User: What surface does this antibody Fv cover on its target, the exodeoxyribonuclease 7 small subunit from Gammaproteobacteria?

Target: MSDQEEPDFESTLAALEKVVGDLEGGELPLAAQLAAFEQGMSLADQCKKMLKEAQLRVIQLTGTDEAGNE

Starting design: VH: QVQLQQSGPGLVKPSQTLSLTCGISGDSVSSTSAAWNWLRQSPSRGLEWLGRTYYRDSWHNDYAVSMKSRITINPDTSRNQFSLQLNSVTPEDTAVYYCARGEGYFKSYFNGYLGVWGRGTLVTVSS VL: QSVLTQPPSASGTPGQRVTISCSGSSSYIGIGTVNWYQQVPGKPPKLLIYYKNIRASGVSDRFSGSKSGTSASLAISGLQSEDEADYYCEANNVIRFVSVFGGGTKLTVL

The two are predicted to dock like this:
């Protein structure tokens, strides 16, 4: 089993929340702040991609897109 | 000026527990900007990170996935040191073992780098 | 096989520039931090580069690091005979809270 598996959405969001918490805390040295900011941007981007893929999957399974309704 | 002093037996029999200790001078094992790591190195597997212990609001441990079932790393604040216990060893656990200080300032997890290393301890697992 | 892939060897002549790659995944290289270590035979590893491109104290500006996508690179310019050593990349996985090392690259200075 490889450690190269993509993480799931919940784990990725949890990591983003931790990184944001550390940035908001204001206790990081500048180098660590920059590293954390870059990580947060990447984590947020991954979360966005996972949500978009999930939305497309729902559309495929239900046969409806944004125009569909309840 | 942080220095790490490793100690422990260099020979361990198969199925027993490998135990090593790393003493710390120039820093505290409870420093909130540090994490205390164990690694090992062998010709067949190269350099492997085994795990760490560190204090933020509480004590944390992170362990390599392959080691989780056998490894324990504990701090000792009264002696200012930290230990490695690896259970049920086999000859494949023969390696040079290193302790290392990780630099990291994150509140609830370690995200840093290993700036200070011990000299290493060869541990041979053999009958 | 290591989670992080490095070439097993690299070589160069004095004065040249050599690069050493480290390939991983989005969980390790893409999102995580990358550090580089030098190991001279008989000694413990020594930190060279941390957080992808920051040199450790006392490290020559001939050493530089970079990261793009799921790959990181260590570059050594003005190659010198004392640069002959093993080089390891390391990544911190901030989702699983583990560290992993590459298999190492033996650099030979011809």
């Amino acid at each position: 089993m490889s450690d190269q598996e993509e993480p799931d959405f919940e784990s990725t969001l949890a990591a983003l929340e931790k990184v944001v918490g550390d940035l908001e805390g204001g206790e990081l040295p500048l180098a660590a702040q920059l590293a954390a900011f870059e990580q947060g941007m990447s984590l947020a981007d991954q979360c966005k991609k996972m949500l978009k893929e999930a939305q497309l999957r729902v559309i495929q399974l239900t046969g409806t897109d944004e125009a569909g309704n309840e | 000026q942080v220095q790490l002093q490793q100690s422990g037996p260099g020979l361990v029999k198969p199925s027993q527990t490998l135990s090593l200790t790393c003493g710390i001078s120039g820093d505290s094992v409870s420093s909130t900007s540090a994490a205390w790591n164990w690694l090992r190195q062998s010709p067949s597997r190269g350099l492997e990170w085994l795990g760490r212990t560190y204090y933020r609001d509480s004590w944390h441990n992170d362990y390599a996935v392959s080691m989780k079932s056998r490894i324990t790393i504990n701090p000792d604040t009264s002696r200012n040191q930290f230990s490695l216990q690896l259970n049920s060893v086999t000859p494949e656990d023969t390696a040079v073992y290193y302790c290392a200080r990780g630099e990291g300032y994150f509140k609830s997890y370690f995200n840093g780098y290993l700036g200070v290393w011990g000299r290493g301890t060869l541990v041979t697992v053999s009958s | 096989q290591s989670v992080l892939t490095q070439p097993p060897s690299a070589s160069g002549t004095p004065g040249q520039r050599v690069t050493i790659s480290c390939s991983g995944s989005s969980s390790y290289i893409g999102i995580g931090t990358v550090n580089w270590y030098q190991q001279v035979p008989g000694k413990p590893p020594k930190l060279l580069i941390y957080y992808k491109n920051i040199r450790a104290s006392g490290v020559s500006d001939r050493f530089s690091g970079s990261k793009s996508g799921t790959s990181a690179s260590l570059a050594i310019s003005g190659l010198q005979s004392e640069d002959e050593a093993d080089y390891y990349c390391e990544a911190n996985n901030v989702i699983r809270f583990v560290s992993v090392f590459g298999g190492g690259t033996k650099l030979t200075v011809l």

Expert: It covers a helical surface mixing small hydrophobic and polar side chains, plus the acidic N-terminal stretch. All structures and binding effects here are computed, not measured. H: and L: mark the binder's heavy and light chains, each numbered sequentially; unprefixed residues are the target's.

User: Is L:S26T+L:R96Q likely to gain or lose affinity?

Expert: L:S26 hydrogen-bonds to E6, while L:R96 grazes D3 and E5. Likely neither: predicted affinity holds, and the starting design remains the current lead. Threonine trades the E6 bond for contact with Q46, and glutamine stays peripheral, suggesting an even exchange.

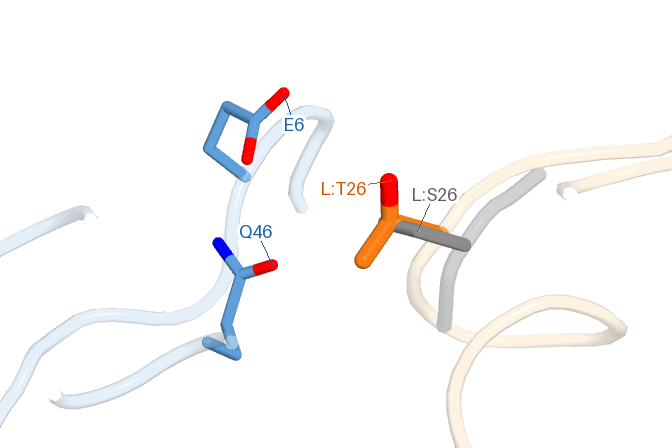
L:S26T beside E6 and Q46, with the old side chain gray, the new orange and target residues blue. Dashes in these pictures mark polar contacts in a single prediction; only those that persist from model to model count as bonds in the text.

User: With H:Y105P+L:F97G, would the binder hold on more firmly?

Expert: H:Y105 in CDR-H3 rests on P29, and L:F97 in CDR-L3 on K18. Yes, more firmly by prediction, making this the current lead. Proline meets L28, P29 and A32, while glycine gives up K18. The compact ring may suit that hydrophobic patch, though neither mutation is tested alone.

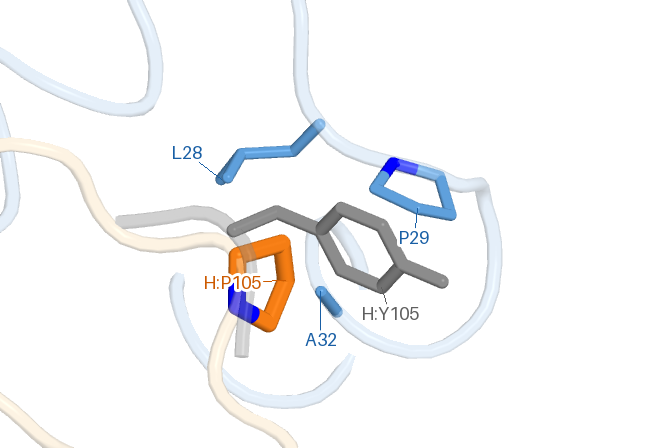
H:Y105P beside L28, P29 and A32.

User: What does H:F106P+H:N111L+L:I31L do to the interaction?

Expert: H:F106 touches D22, L28, A32 and A36; H:N111 hydrogen-bonds to Q39; L:I31 contacts Q39, S42, L43 and Q46. The modelled interaction tightens, and all three carry forward. The binder shifts: H:P106 makes little contact, H:L111 lies against A36 and Q39, and L:L31 adds P7. A stiffer CDR-H3 and better nonpolar fit may both contribute.

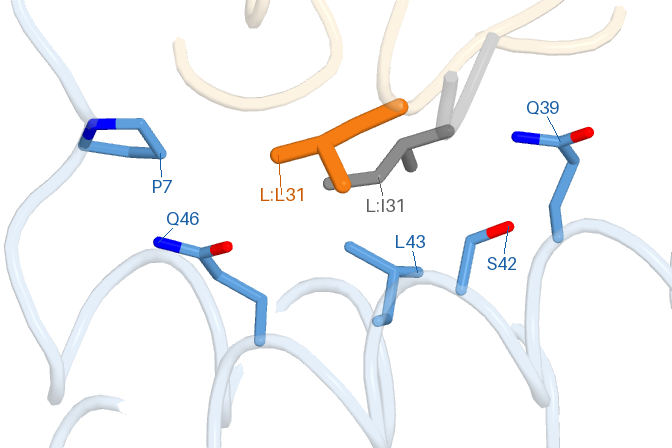
L:I31L among P7, Q39, S42, L43 and Q46.

User: Assess the likely affinity of H:P105E+H:F110G+L:Y28L+L:Y51L.

Expert: H:P105 now touches D22, and L:Y28 touches D3. H:F110 covers A15, V19 and L43, while L:Y51 covers A31, A32 and A35. A large loss is predicted, with no reliable placement of the binder. Stripping aromatic rings from hydrophobic patches probably hurts, and glutamate may repel D22.

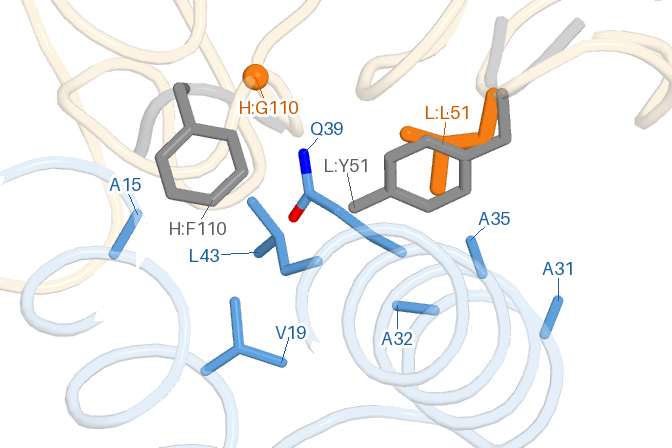
L:Y51L+H:F110G with A15, V19, A31, A32, A35 and L43.

User: Would L:S26F+L:Y51L+L:I95L give a firmer hold?

Expert: L:S26 brushes P7, L:Y51 covers its alanine patch, and L:I95 meets P7 and S11. No, the predicted hold is far weaker. L:F26 reaches P7 and Q46, and L:L95 keeps its partners, but L:L51 loses A31. Leucine may cover the shallow alanine surface less well than a flat ring.

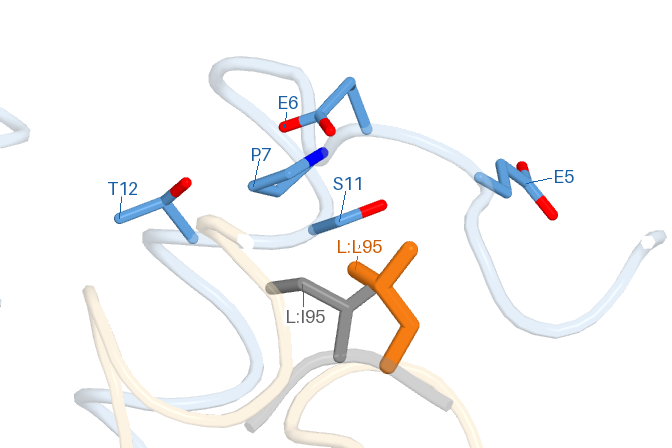
L:I95L near P7, S11 and T12.

User: Say what H:S108D+L:R96W does to the interaction.

Expert: H:S108 touches K18 and V19 and hydrogen-bonds to D22 through both side chain and backbone; L:R96 skims D3. The computed interaction loosens greatly. Aspartate retains only V19 and the backbone bond, and tryptophan finds no stable partner. A carboxylate beside D22 plausibly turns attraction into repulsion.

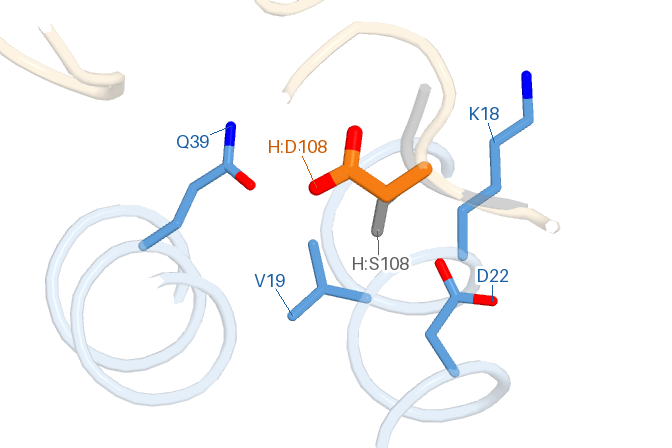
H:S108D near K18, V19 and D22.

User: Should H:K107R+H:S108P+H:L111F+L:S27G gain or lose affinity?

Expert: H:K107 and H:S108 hydrogen-bond to D22, H:L111 meets A36 and Q39, and L:S27 grazes the N-terminal stretch. It is predicted to lose heavily, and no dependable complex emerges. Proline lacks both serine's hydroxyl and its backbone NH, so it may undo the D22 bonds.

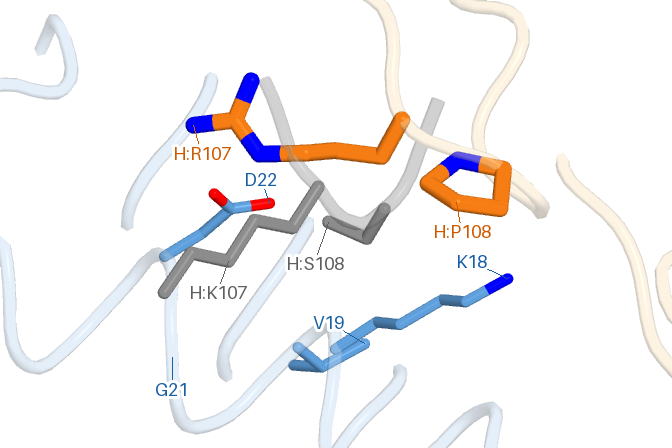
H:K107R+H:S108P laid onto the earlier design's pose, beside K18, V19, G21 and D22.

User: Would the binder grip more firmly with H:S33T+H:L114I+L:L31I+L:K52S?

Expert: Neither heavy-chain residue steadily touches the target. L:L31 contacts P7, Q39, S42, L43 and Q46, and L:K52 forms a salt bridge with E38. No, less firmly in the prediction. Isoleucine drops P7 and S42, and serine loses the bridge; either could contribute.

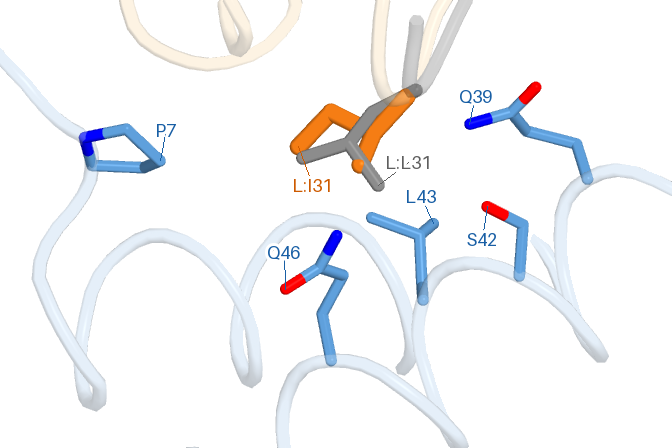
L:L31I among P7, Q39, S42, L43 and Q46.

User: How does H:F110K+L:I95S affect the interaction?

Expert: H:F110 sits on A15, V19 and L43, and L:I95 on P7 and S11. Predicted binding loosens sharply, leaving the new contacts uncertain. Lysine brings charge to a hydrophobic patch and serine removes nonpolar bulk, both probably costly.

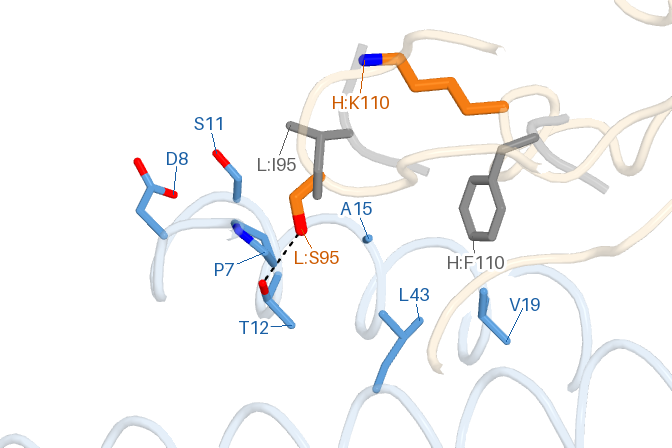
L:I95S+H:F110K with P7, S11, A15, V19 and L43.

User: Assess whether L:S27T+L:Y28H+L:Y51R gains or loses affinity.

Expert: L:S27 brushes D3, E5 and P7, L:Y28 rests on D3, and L:Y51 covers the alanines. A steep loss is expected, with no trustworthy binding geometry. Alanines offer arginine no charge partner, which may be part of the cause.

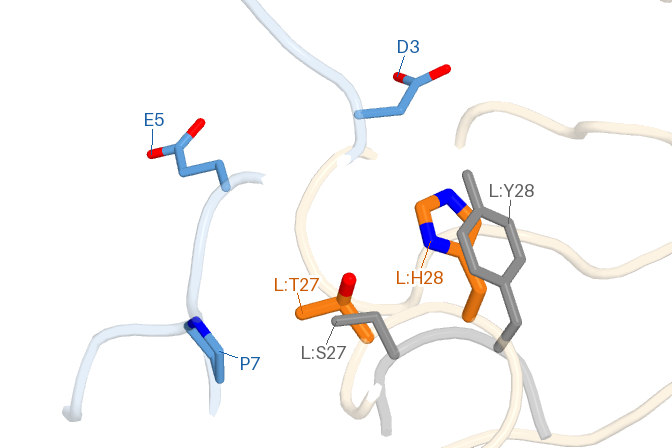
L:S27T+L:Y28H near D3, E5 and P7.

User: Would H:P106A+H:S108T+L:Y51R+L:I95F hold the target more firmly?

Expert: H:P106 skims D22 and L28, H:S108 bonds to D22, L:Y51 covers the alanines, and L:I95 meets P7 and S11. No, far less firmly by prediction, and the binder's placement is unresolved. Arginine is again suspect, though the larger H:T108 and L:F95 could also crowd their sites.

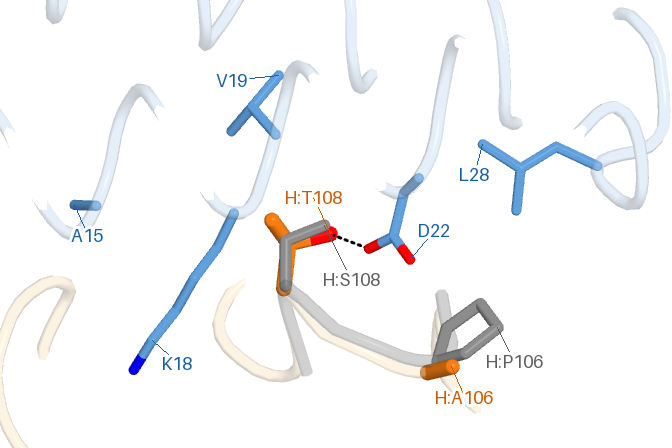
H:S108T+H:P106A near K18, V19, D22 and L28.

User: What happens to the interaction with H:P105Y+H:P106F+L:K52S?

Expert: The prolines lie by D22, and L:K52 pairs with E38. The modelled interaction loosens. H:Y105 regains P29 and H:F106 touches D22, L28 and A32, while the salt bridge disappears. Since the added aromatic contact brings no net gain, the prolines may matter for loop shape.

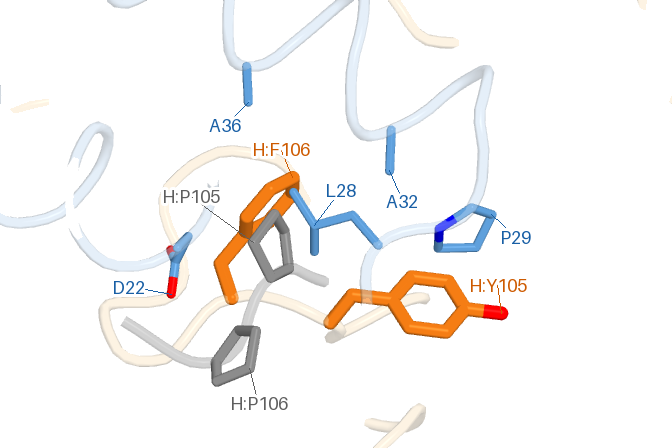
H:P106F+H:P105Y with D22, L28, P29 and A32.

User: Is affinity likely to rise or fall with L:Y28R+L:L31F+L:R96P?

Expert: L:Y28 and, faintly, L:R96 touch D3; L:L31 spans P7 and the helix around L43. It is predicted to fall. Arginine hydrogen-bonds to the D3 backbone, proline has no lasting contact, and phenylalanine loses P7 and S42. Like isoleucine, it may fit less well than leucine.

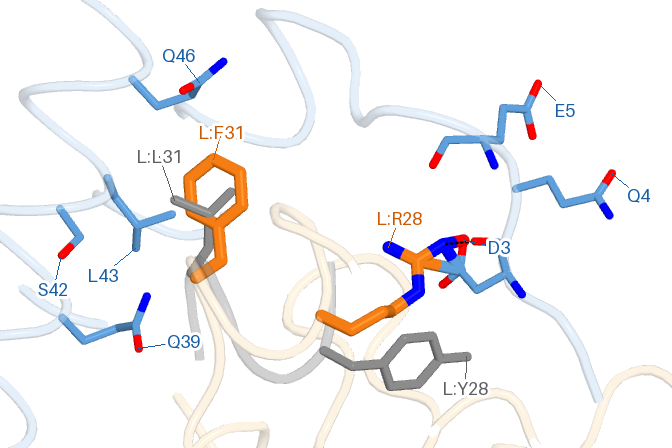
L:L31F+L:Y28R with D3, Q39, S42, L43 and Q46.

User: Would H:L111M+L:S26R make the hold firmer?

Expert: H:L111 touches A36 and Q39, and L:S26 grazes P7. No, the predicted hold is about as firm, so the current lead stays. Methionine adds A35 and arginine pairs with E6, but losses elsewhere, including the L:G32 backbone bond to Q39, may offset them.

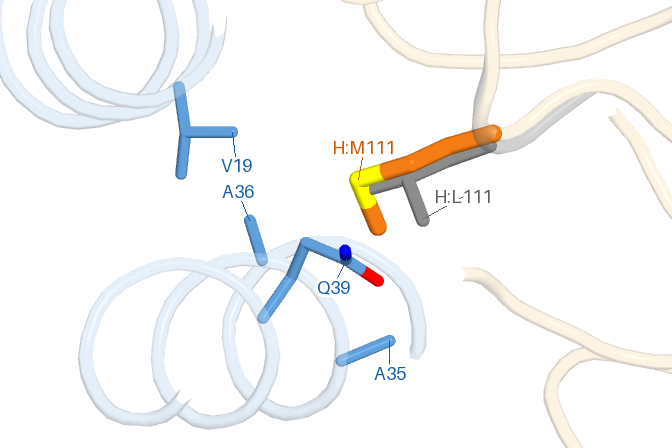
H:L111M near A35, A36 and Q39.

User: Say what H:P105R+L:S27A does to binding.

Expert: H:P105 rests on D22, and L:S27 skims the N-terminal stretch. Computed binding loosens. Alanine stays marginal, while arginine reaches D22, L28 and A36 and hydrogen-bonds to Q39. It may disturb its neighbours, since L:G32 loses Q39 and L:Y51 loses A31.

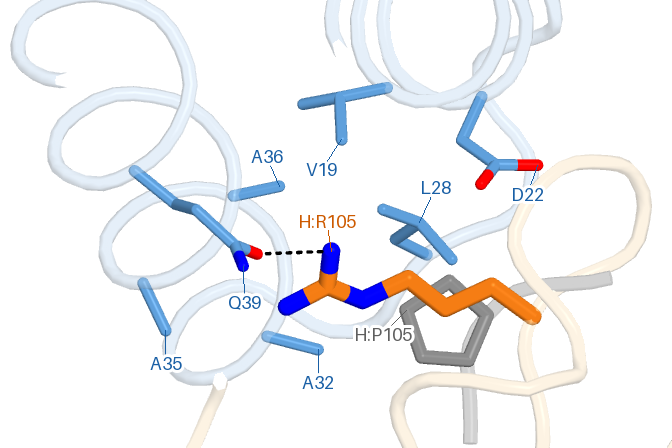
H:P105R with D22, L28, A36 and Q39.

User: Is L:S27V+L:T33V likely to gain or lose affinity?

Expert: In CDR-L1, L:S27 only brushes D3, E5 and P7, and L:T33 has no consistent partner. It is predicted to gain, and becomes the current lead. L:V27 settles against P7 and L:V33 against Q39, suggesting that small nonpolar groups fill space the hydroxyl-bearing residues leave unused.

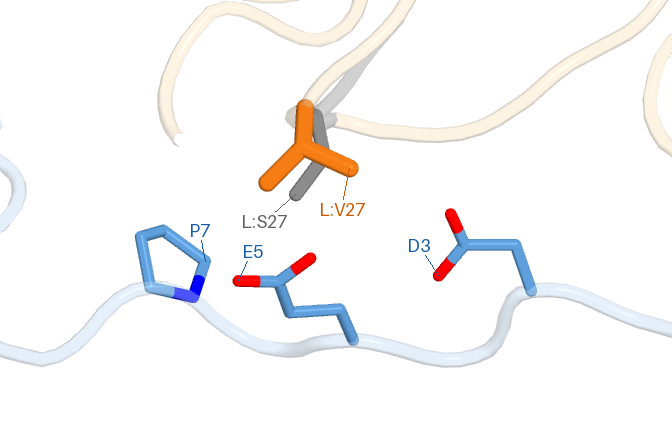
L:S27V near D3, E5 and P7.

User: With L:G32N+L:Y51D, would the grip be firmer?

Expert: The L:G32 backbone bonds to Q39, and L:Y51 covers the alanines. No, the expected grip is far weaker, with no credible bound arrangement. Aspartate probably suits the nonpolar patch poorly, and asparagine may strain or crowd the loop.

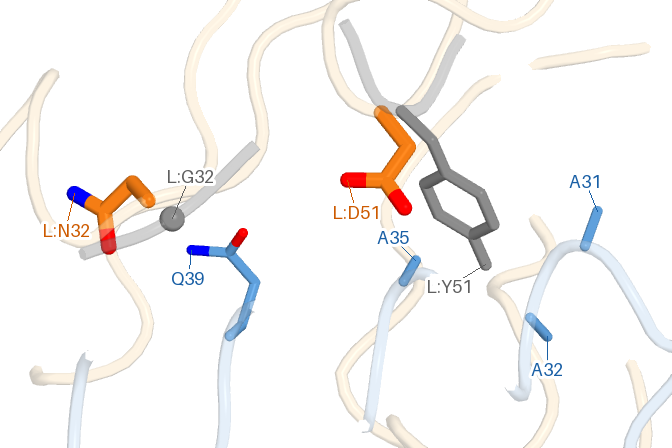
L:Y51D+L:G32N laid onto the earlier design's pose, beside A31, A32, A35 and Q39.

User: What does L:K52S+L:I54Y+L:G97N+L:S99D do to the interaction?

Expert: L:K52 pairs with E38 and L:I54 touches A31; L:G97 and L:S99 lack stable contacts. The predicted interaction tightens, making this the current lead. Tyrosine keeps A31, asparagine grazes K18, aspartate stays out of contact, and the salt bridge goes. These contacts do not explain the gain, but the bridge appears dispensable here.

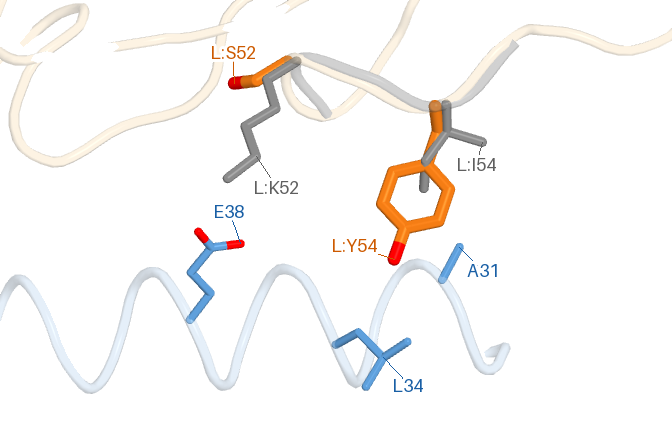
L:I54Y+L:K52S near A31, L34 and E38.

User: Which design is best overall, and what does this target want?

Expert: The best is that latest lead: VH: QVQLQQSGPGLVKPSQTLSLTCGISGDSVSSTSAAWNWLRQSPSRGLEWLGRTYYRDSWHNDYAVSMKSRITINPDTSRNQFSLQLNSVTPEDTAVYYCARGEGPPKSYFLGYLGVWGRGTLVTVSS VL: QSVLTQPPSASGTPGQRVTISCSGSSVYIGLGVVNWYQQVPGKPPKLLIYYSNYRASGVSDRFSGSKSGTSASLAISGLQSEDEADYYCEANNVIRNVDVFGGGTKLTVL

It carries H:Y105P+H:F106P+H:N111L and L:S27V+L:I31L+L:T33V+L:K52S+L:I54Y+L:F97N+L:S99D. It is predicted to bind far better than the start, with moderate confidence in the modelled interface.

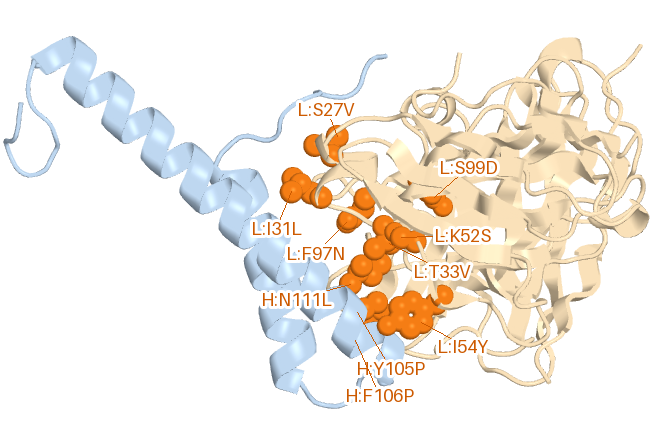
The whole final complex, target pale blue and binder pale orange, with side chains that differ from the start as orange spheres.

The predictions favor aromatic rings on the hydrophobic patches, with L:Y51 over A31, A32 and A35, and H:F110 against V19 and L43. They favor a small hydrogen-bond donor, H:S108, holding D22 alongside the H:K107 backbone. Aliphatic side chains suit the rest: L:V27 and L:I95 at P7, and L:L31, L:V33 and H:L111 along the helix bearing Q39. Prolines at H:105 and H:106 and glycine at L:32 appear worth keeping.

They disfavor charge on the hydrophobic patches, acidic residues beside D22, and bulk added merely for more contact. New salt bridges to the acidic N-terminal stretch bring no clear benefit. Because every trial combines mutations, each single-position preference remains an inference.